Mutating a minibinder against a MoaD/ThiS family protein

A phenylalanine on a strand, just ahead of a pair of prolines, marks the binding site on this MoaD/ThiS family protein from a Deltaproteobacteria bacterium. All structures and binding effects here are computed, and none has been checked by experiment.

Target: MWRSSWPTMTRSRKVKVKIKFFAGLRKFSPDGDGFGELSIEDDSTVADILKALKVPPEKPSIILINGVHGDRDSSINDGDTISVFPPVAGG

Starting binder, 67 residues: SEIFKLFLAQLTEDEKREVQREAEKLGGVEDIYILAAAAVAKVVKDPKRREEINEKAMEEFEKMQGQ

Here is the predicted structure of the unmutated complex.
């Protein structure tokens, strides 16, 4: 059956995530209070979320996902909480 | 380190001992906040409690910095 190789039509799925910004990064939230809730494509990464919120891609940031260290390339799941902190050098 | 103490202040005595032990194993991490969060994650398994610990540690640290 030659048609078995046709691409399956994919359904776009949205996931809801909470994002929290801390310290001097609070300004990147929608209201500047450090909190946001986003509906975004289920194949999105943390980088996609930060881009949507206009965080510069080179801005040094510590990324925690549900309390576990991640990075900008990390995948997200529905209900995830993503917390973004400035780096803390030494001490 | 000051920020590491802020993580420890939120733990039971047993948890402090385990986190300190895990942090020694991890070593070599450039950012002390990342080291502390990773060590706590090895010991505290509840995601909500991890988030609360991490967030409070940063909030208290920023108060100390006057920022």
């Amino acid at each position: 059956m030659w048609r078995s190789s046709w691409p399956t039509m994919t359904r776009s799925r949205k996931v809801k995530v909470k994002i929290k910004f801390f310290a001097g990064l609070r300004k990147f939230s929608p209201d500047g209070d450090g909190f946001g809730e986003l509906s975004i494509e289920d194949d999105s990464t943390v980088a996609d979320i930060l881009k949507a919120l206009k965080v510069p891609p080179e801005k040094p940031s510590i990324i925690l996902i549900n309390g576990v260290h991640g990075d900008r390339d990390s995948s997200i799941n529905d209900g995830d909480t993503i917390s973004v902190f400035p780096p803390v050098a030494g001490g | 380190s000051e920020i590491f103490k802020l993580f420890l202040a939120q733990l039971t005595e047993d948890e402090k001992r385990e986190v300190q032990r895990e942090a020694e194993k991890l070593g070599g991490v450039e950012d002390i906040y990342i080291l502390a969060a990773a060590a706590v994650a090895k010991v505290v398994k509840d995601p909500k409690r991890r988030e609360e610990i991490n967030e409070k540690a940063m909030e208290e640290f920023e108060k100390m910095q006057g920022q």

Each variant is made from the incumbent, the best design so far, and compared with it. All mutations are in the binder.

1. Q: What does E51→P/F61→Q do? A: Predicted affinity decreases sharply. In helix 4, E51 lies against target N66 and T81, and F61 against target V88. The variant cannot be placed reliably, perhaps because proline strains the helix or glutamine weakens a hydrophobic contact.

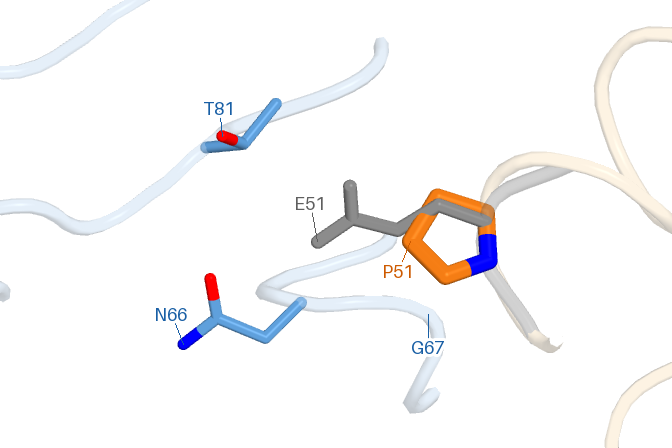
E51→P overlaid on the earlier pose near target N66, G67 and T81, with the old side chain gray, the new one orange and target residues blue. Throughout, dashed lines are the polar contacts of just the one model drawn; the text goes by what most predictions agree on, which may be fewer bonds.

2. Q: How does S1→E/N54→V fare? A: It is less likely to bind, by the model. S1 has no stable target contact, while N54 touches target L64 and hydrogen-bonds to the G67 backbone. Valine's side chain cannot make that bond, but the variant's placement is too uncertain to establish a cause.

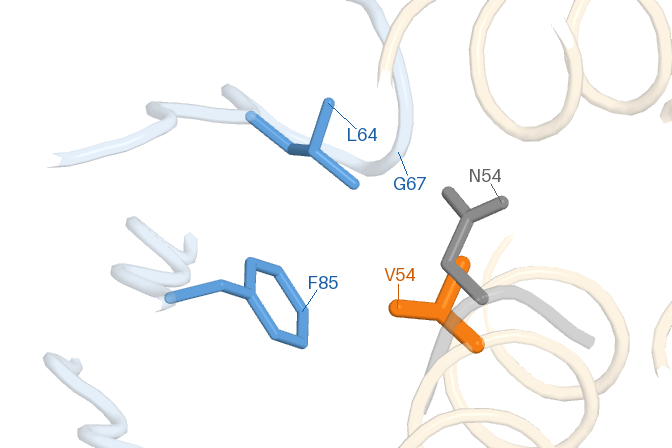
N54→V near target L64, G67 and F85.

3. Q: What about I3→H? A: The predicted loss is large. I3, in helix 1, rests on target V88, and with histidine no dependable pose emerges. A polar ring may be a poor substitute at this hydrophobic spot.

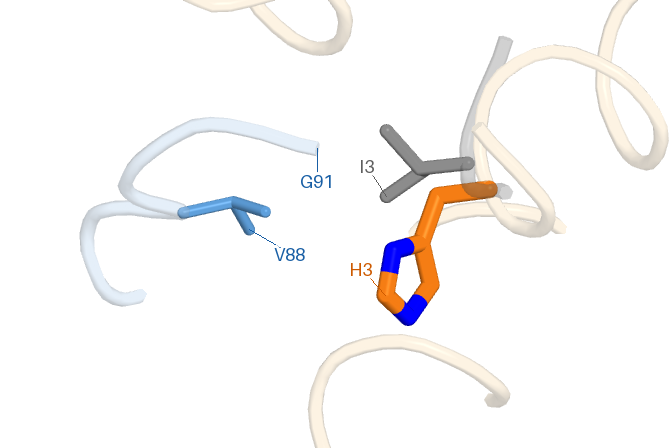
I3→H overlaid on the earlier pose near target V88 and G91.

4. Q: What follows from I3→M/R50→A? A: The predicted effect is strongly negative. The variant alters the contact with target V88 and removes the long helix 4 side chain lying along target G67 and V68. Its pose is uncertain, and either mutation could be responsible.

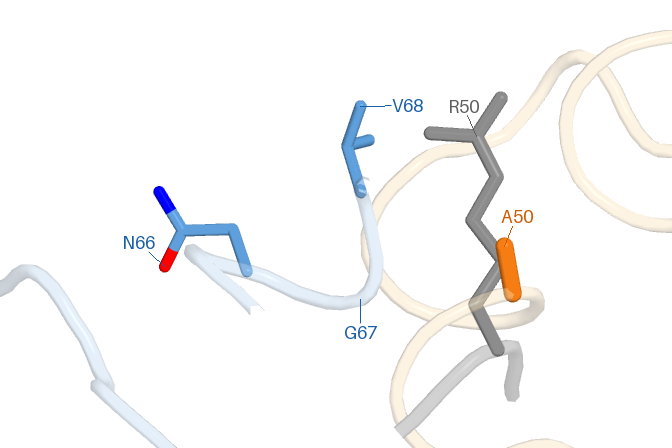
R50→A near target N66, G67 and V68.

5. Q: What does A38→K do? A: Predicted affinity increases, making this the incumbent. Alanine in helix 3 has no steady partner, whereas lysine reaches target H69, probably thanks to its length. Binder I32 also gains contact with target V88, and binder R50 a hydrogen bond to the target's N66 backbone.

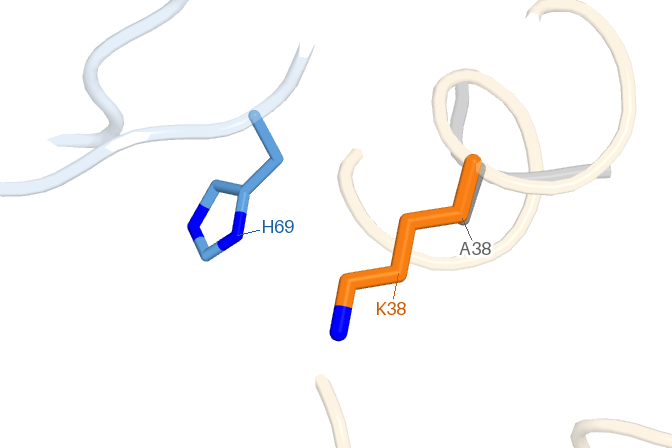
A38→K beside target H69.

6. Q: How does Y33→F/I34→V fare? A: It brings a large predicted gain, and both mutations carry forward. These helix 3 positions keep their target partners: I62, F85 and V88 for position 33, and I62 and H69 for position 34. Binder R50 loses its new hydrogen bond. Removing a hydroxyl from a hydrophobic patch plausibly helps, though the smaller valine may contribute.

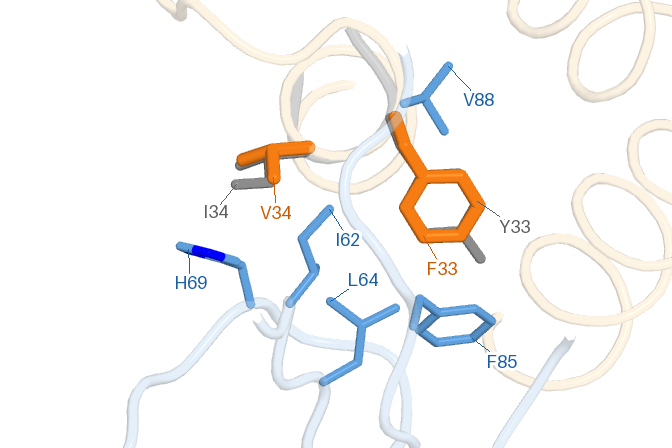
Y33→F/I34→V among target I62, L64, H69, F85 and V88.

7. Q: What about I32→A? A: Predicted affinity is essentially unchanged, so the incumbent stays. I32 now only grazes target A89, as does alanine, suggesting that its bulk adds little.

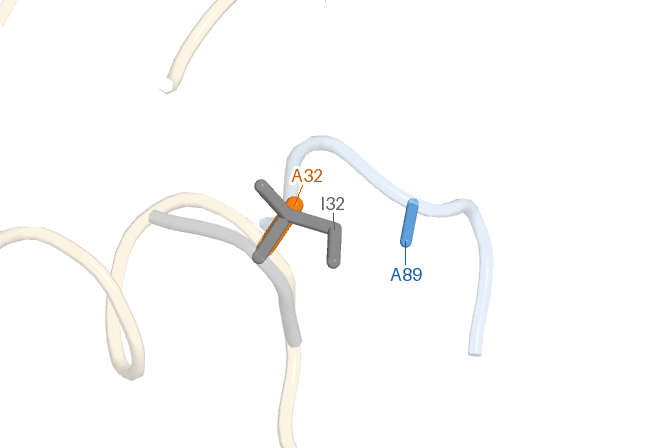
I32→A beside target A89.

8. Q: What happens with F61→Y? A: The predicted effect is neutral, and the variant is set aside. Either ring lies against target V88, which seems indifferent to the added hydroxyl.

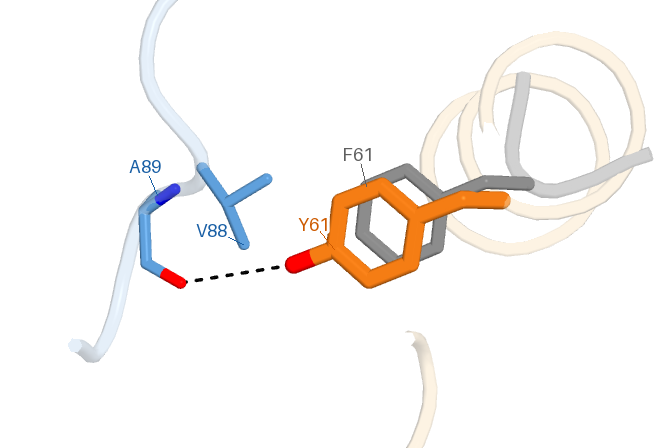
F61→Y near target V88 and A89.

9. Q: What follows from D31→E/F61→M? A: The model makes binding far less likely. Loop residue D31 touches target I62 and P87 and hydrogen-bonds to the V88 backbone. Glutamate keeps that bond, adds one to the A89 backbone and shifts its packing from I62 to V88. Methionine still meets V88, while binder E59 leaves target F22. The extra bond may not repay the shifted packing or the missing aromatic ring.

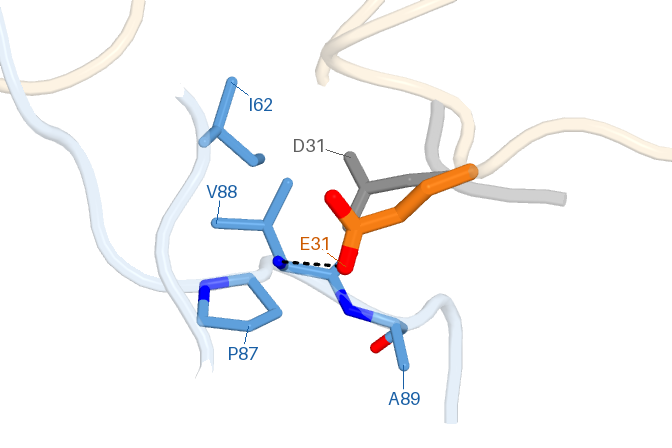
D31→E near target I62, P87, V88 and A89.

10. Q: What does F33→Y/E51→R do? A: Predicted affinity decreases steeply. Tyrosine returns a hydroxyl to the patch of target I62, F85 and V88. Arginine keeps target T81, loses N66 and puts a positive charge near K20. Either could be costly, despite new hydrogen bonds from binder E55 to target S83 and from binder E62 to the target's A23 backbone.

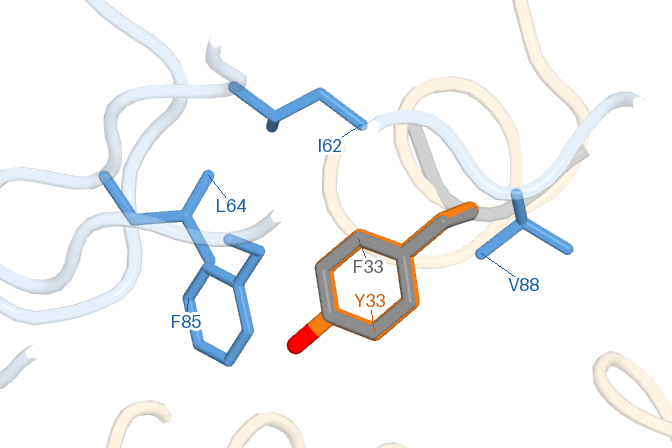
F33→Y among target I62, L64, F85 and V88.

11. Q: What happens with N54→P/F61→Y? A: The predicted effect is positive, and this becomes the incumbent. Proline stays on target L64 without the bond to G67, and tyrosine stays on V88. Binder E51 trades target N66 for a salt bridge with K20, binder E55 gains target F85 and a hydrogen bond to S83, and binder R50 leaves target V68. Since F61→Y alone is neutral, proline is the likelier cause, perhaps by reseating helix 4.

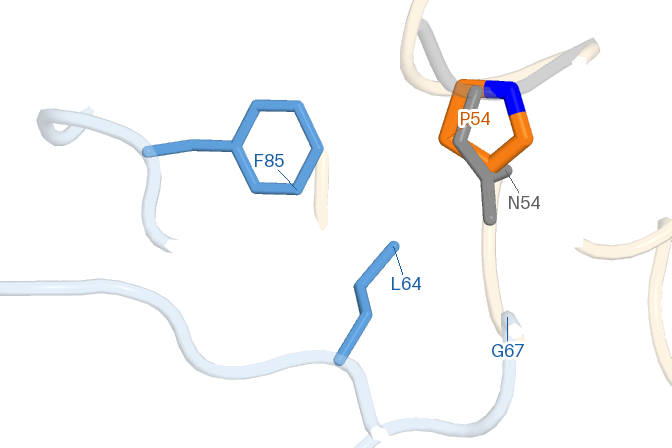
N54→P near target L64, G67 and F85.

12. Q: How does S1→R/F33→T fare? A: It gives a large predicted loss. Position 1 still has no steady partner. Threonine keeps target I62 and F85 but misses V88, suggesting that it is too small or polar to replace the ring. Target F85 also exchanges binder E55 for P54, and binder R50 leaves target G67.

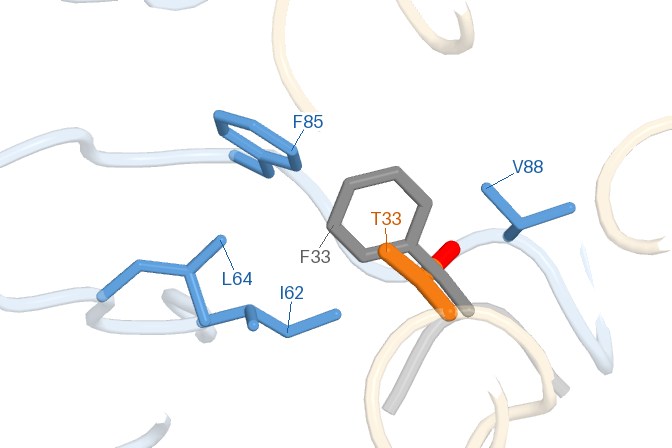
F33→T among target I62, L64, F85 and V88.

13. Q: What about E51→L? A: Binding is about as likely as before, by the model, and the incumbent stays. Leucine keeps target T81 and swaps the K20 salt bridge for contact with N66, while binder E55 loses target F85. This bridge appears replaceable.

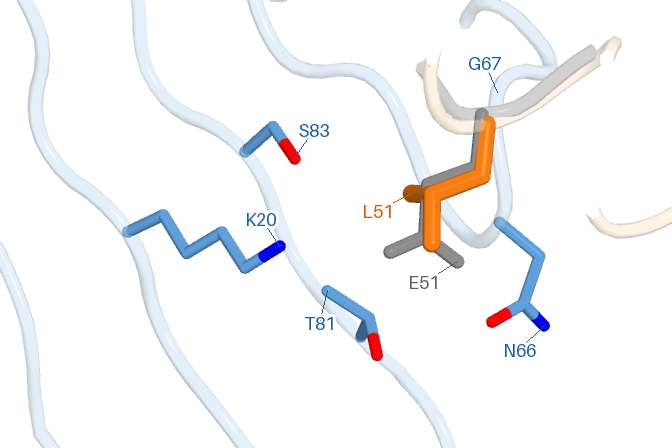
E51→L near target K20, N66, G67, T81 and S83.

14. Q: What follows from P54→Q/E62→R? A: Predicted affinity decreases. Glutamine keeps target L64 and restores the bond to the G67 backbone. Arginine, later in helix 4, keeps target A23 but forfeits a salt bridge with R26. Despite new contacts with target N66 and P86, binder E51 loses its bridge to target K20, and binder E55 its K20 packing and S83 bond. Either mutation may have unsettled this polar network.

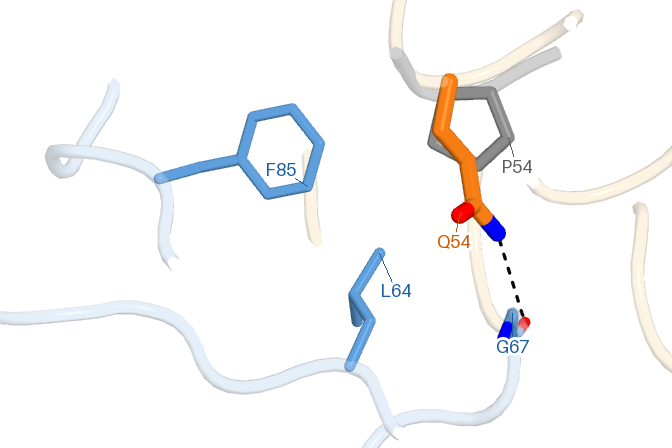
P54→Q near target L64, G67 and F85.

15. Q: What does A41→S/E55→L do? A: The predicted effect is strongly negative. Position 41, in helix 3, only brushes the target around G67 in either form. Leucine preserves packing with target K20, F22 and F85 but cannot make glutamate's salt bridge to K20 or hydrogen bond to S83, a likely cost. Binder E51 also loses its bridge, and binder E59 leaves target F22.

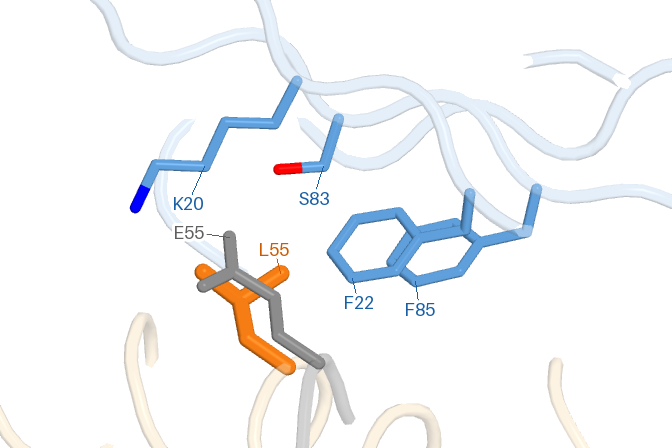
E55→L among target K20, F22, S83 and F85.

16. Q: What happens with S1→G/E55→V? A: The variant is far less likely to bind, by the model. Position 1 remains unengaged, while valine retains only target F22 among glutamate's partners. Binder E51 again loses its bridge and E59 its contact. A short, uncharged side chain at 55 probably cannot sustain this network.

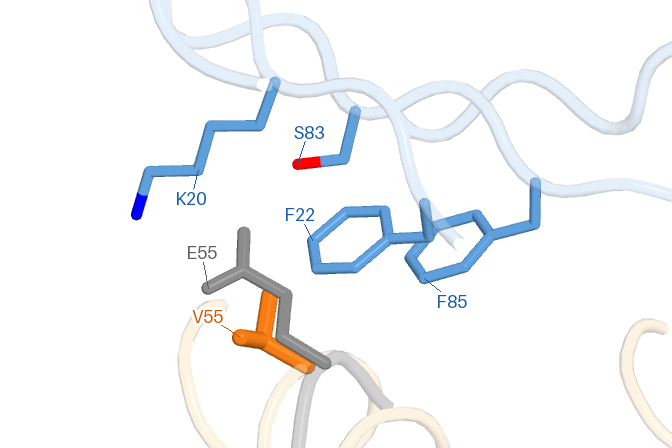
E55→V among target K20, F22, S83 and F85.

The best design is variant 11, which carries Y33→F/I34→V/A38→K/N54→P/F61→Y. Its interface is modeled with confidence, and its predicted gain over the start is large.

Final binder: SEIFKLFLAQLTEDEKREVQREAEKLGGVEDIFVLAAKAVAKVVKDPKRREEIPEKAMEEYEKMQGQ

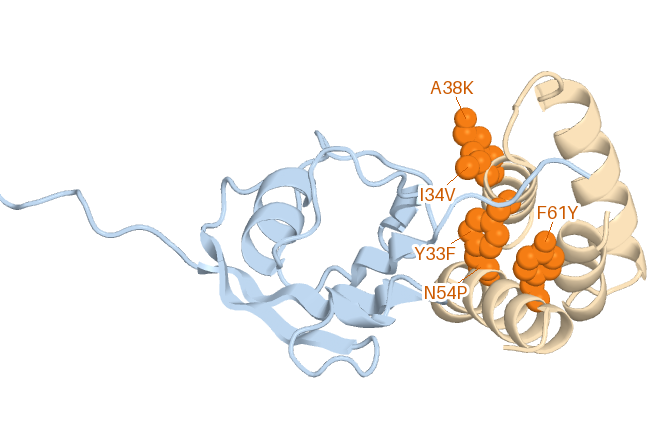
The final complex, with the target pale blue, the binder pale orange and side chains that differ from the start as orange spheres.

The predictions favor a binder that covers the target's I62, L64, F85 and V88 with nonpolar surfaces. On the binder, that means phenylalanine at 33, accompanied by valine at 34, proline at 54 and an aromatic ring at 61. Binder M58, never varied, covers target F22 and F85. Around this core, they favor lysine at 38 to reach target H69 and glutamate at 55 to pair with target K20 and S83. Evidence from paired mutations also supports keeping aspartate at 31 for the target's V88 backbone and glutamate at 62 for target R26.

The predictions argue against histidine at binder position 3. Less certainly, because these mutations come in pairs, they disfavor hydroxyl-bearing side chains at 33, hydrophobic replacements at 55, and positive charges at 51 or 62 facing target K20 and R26.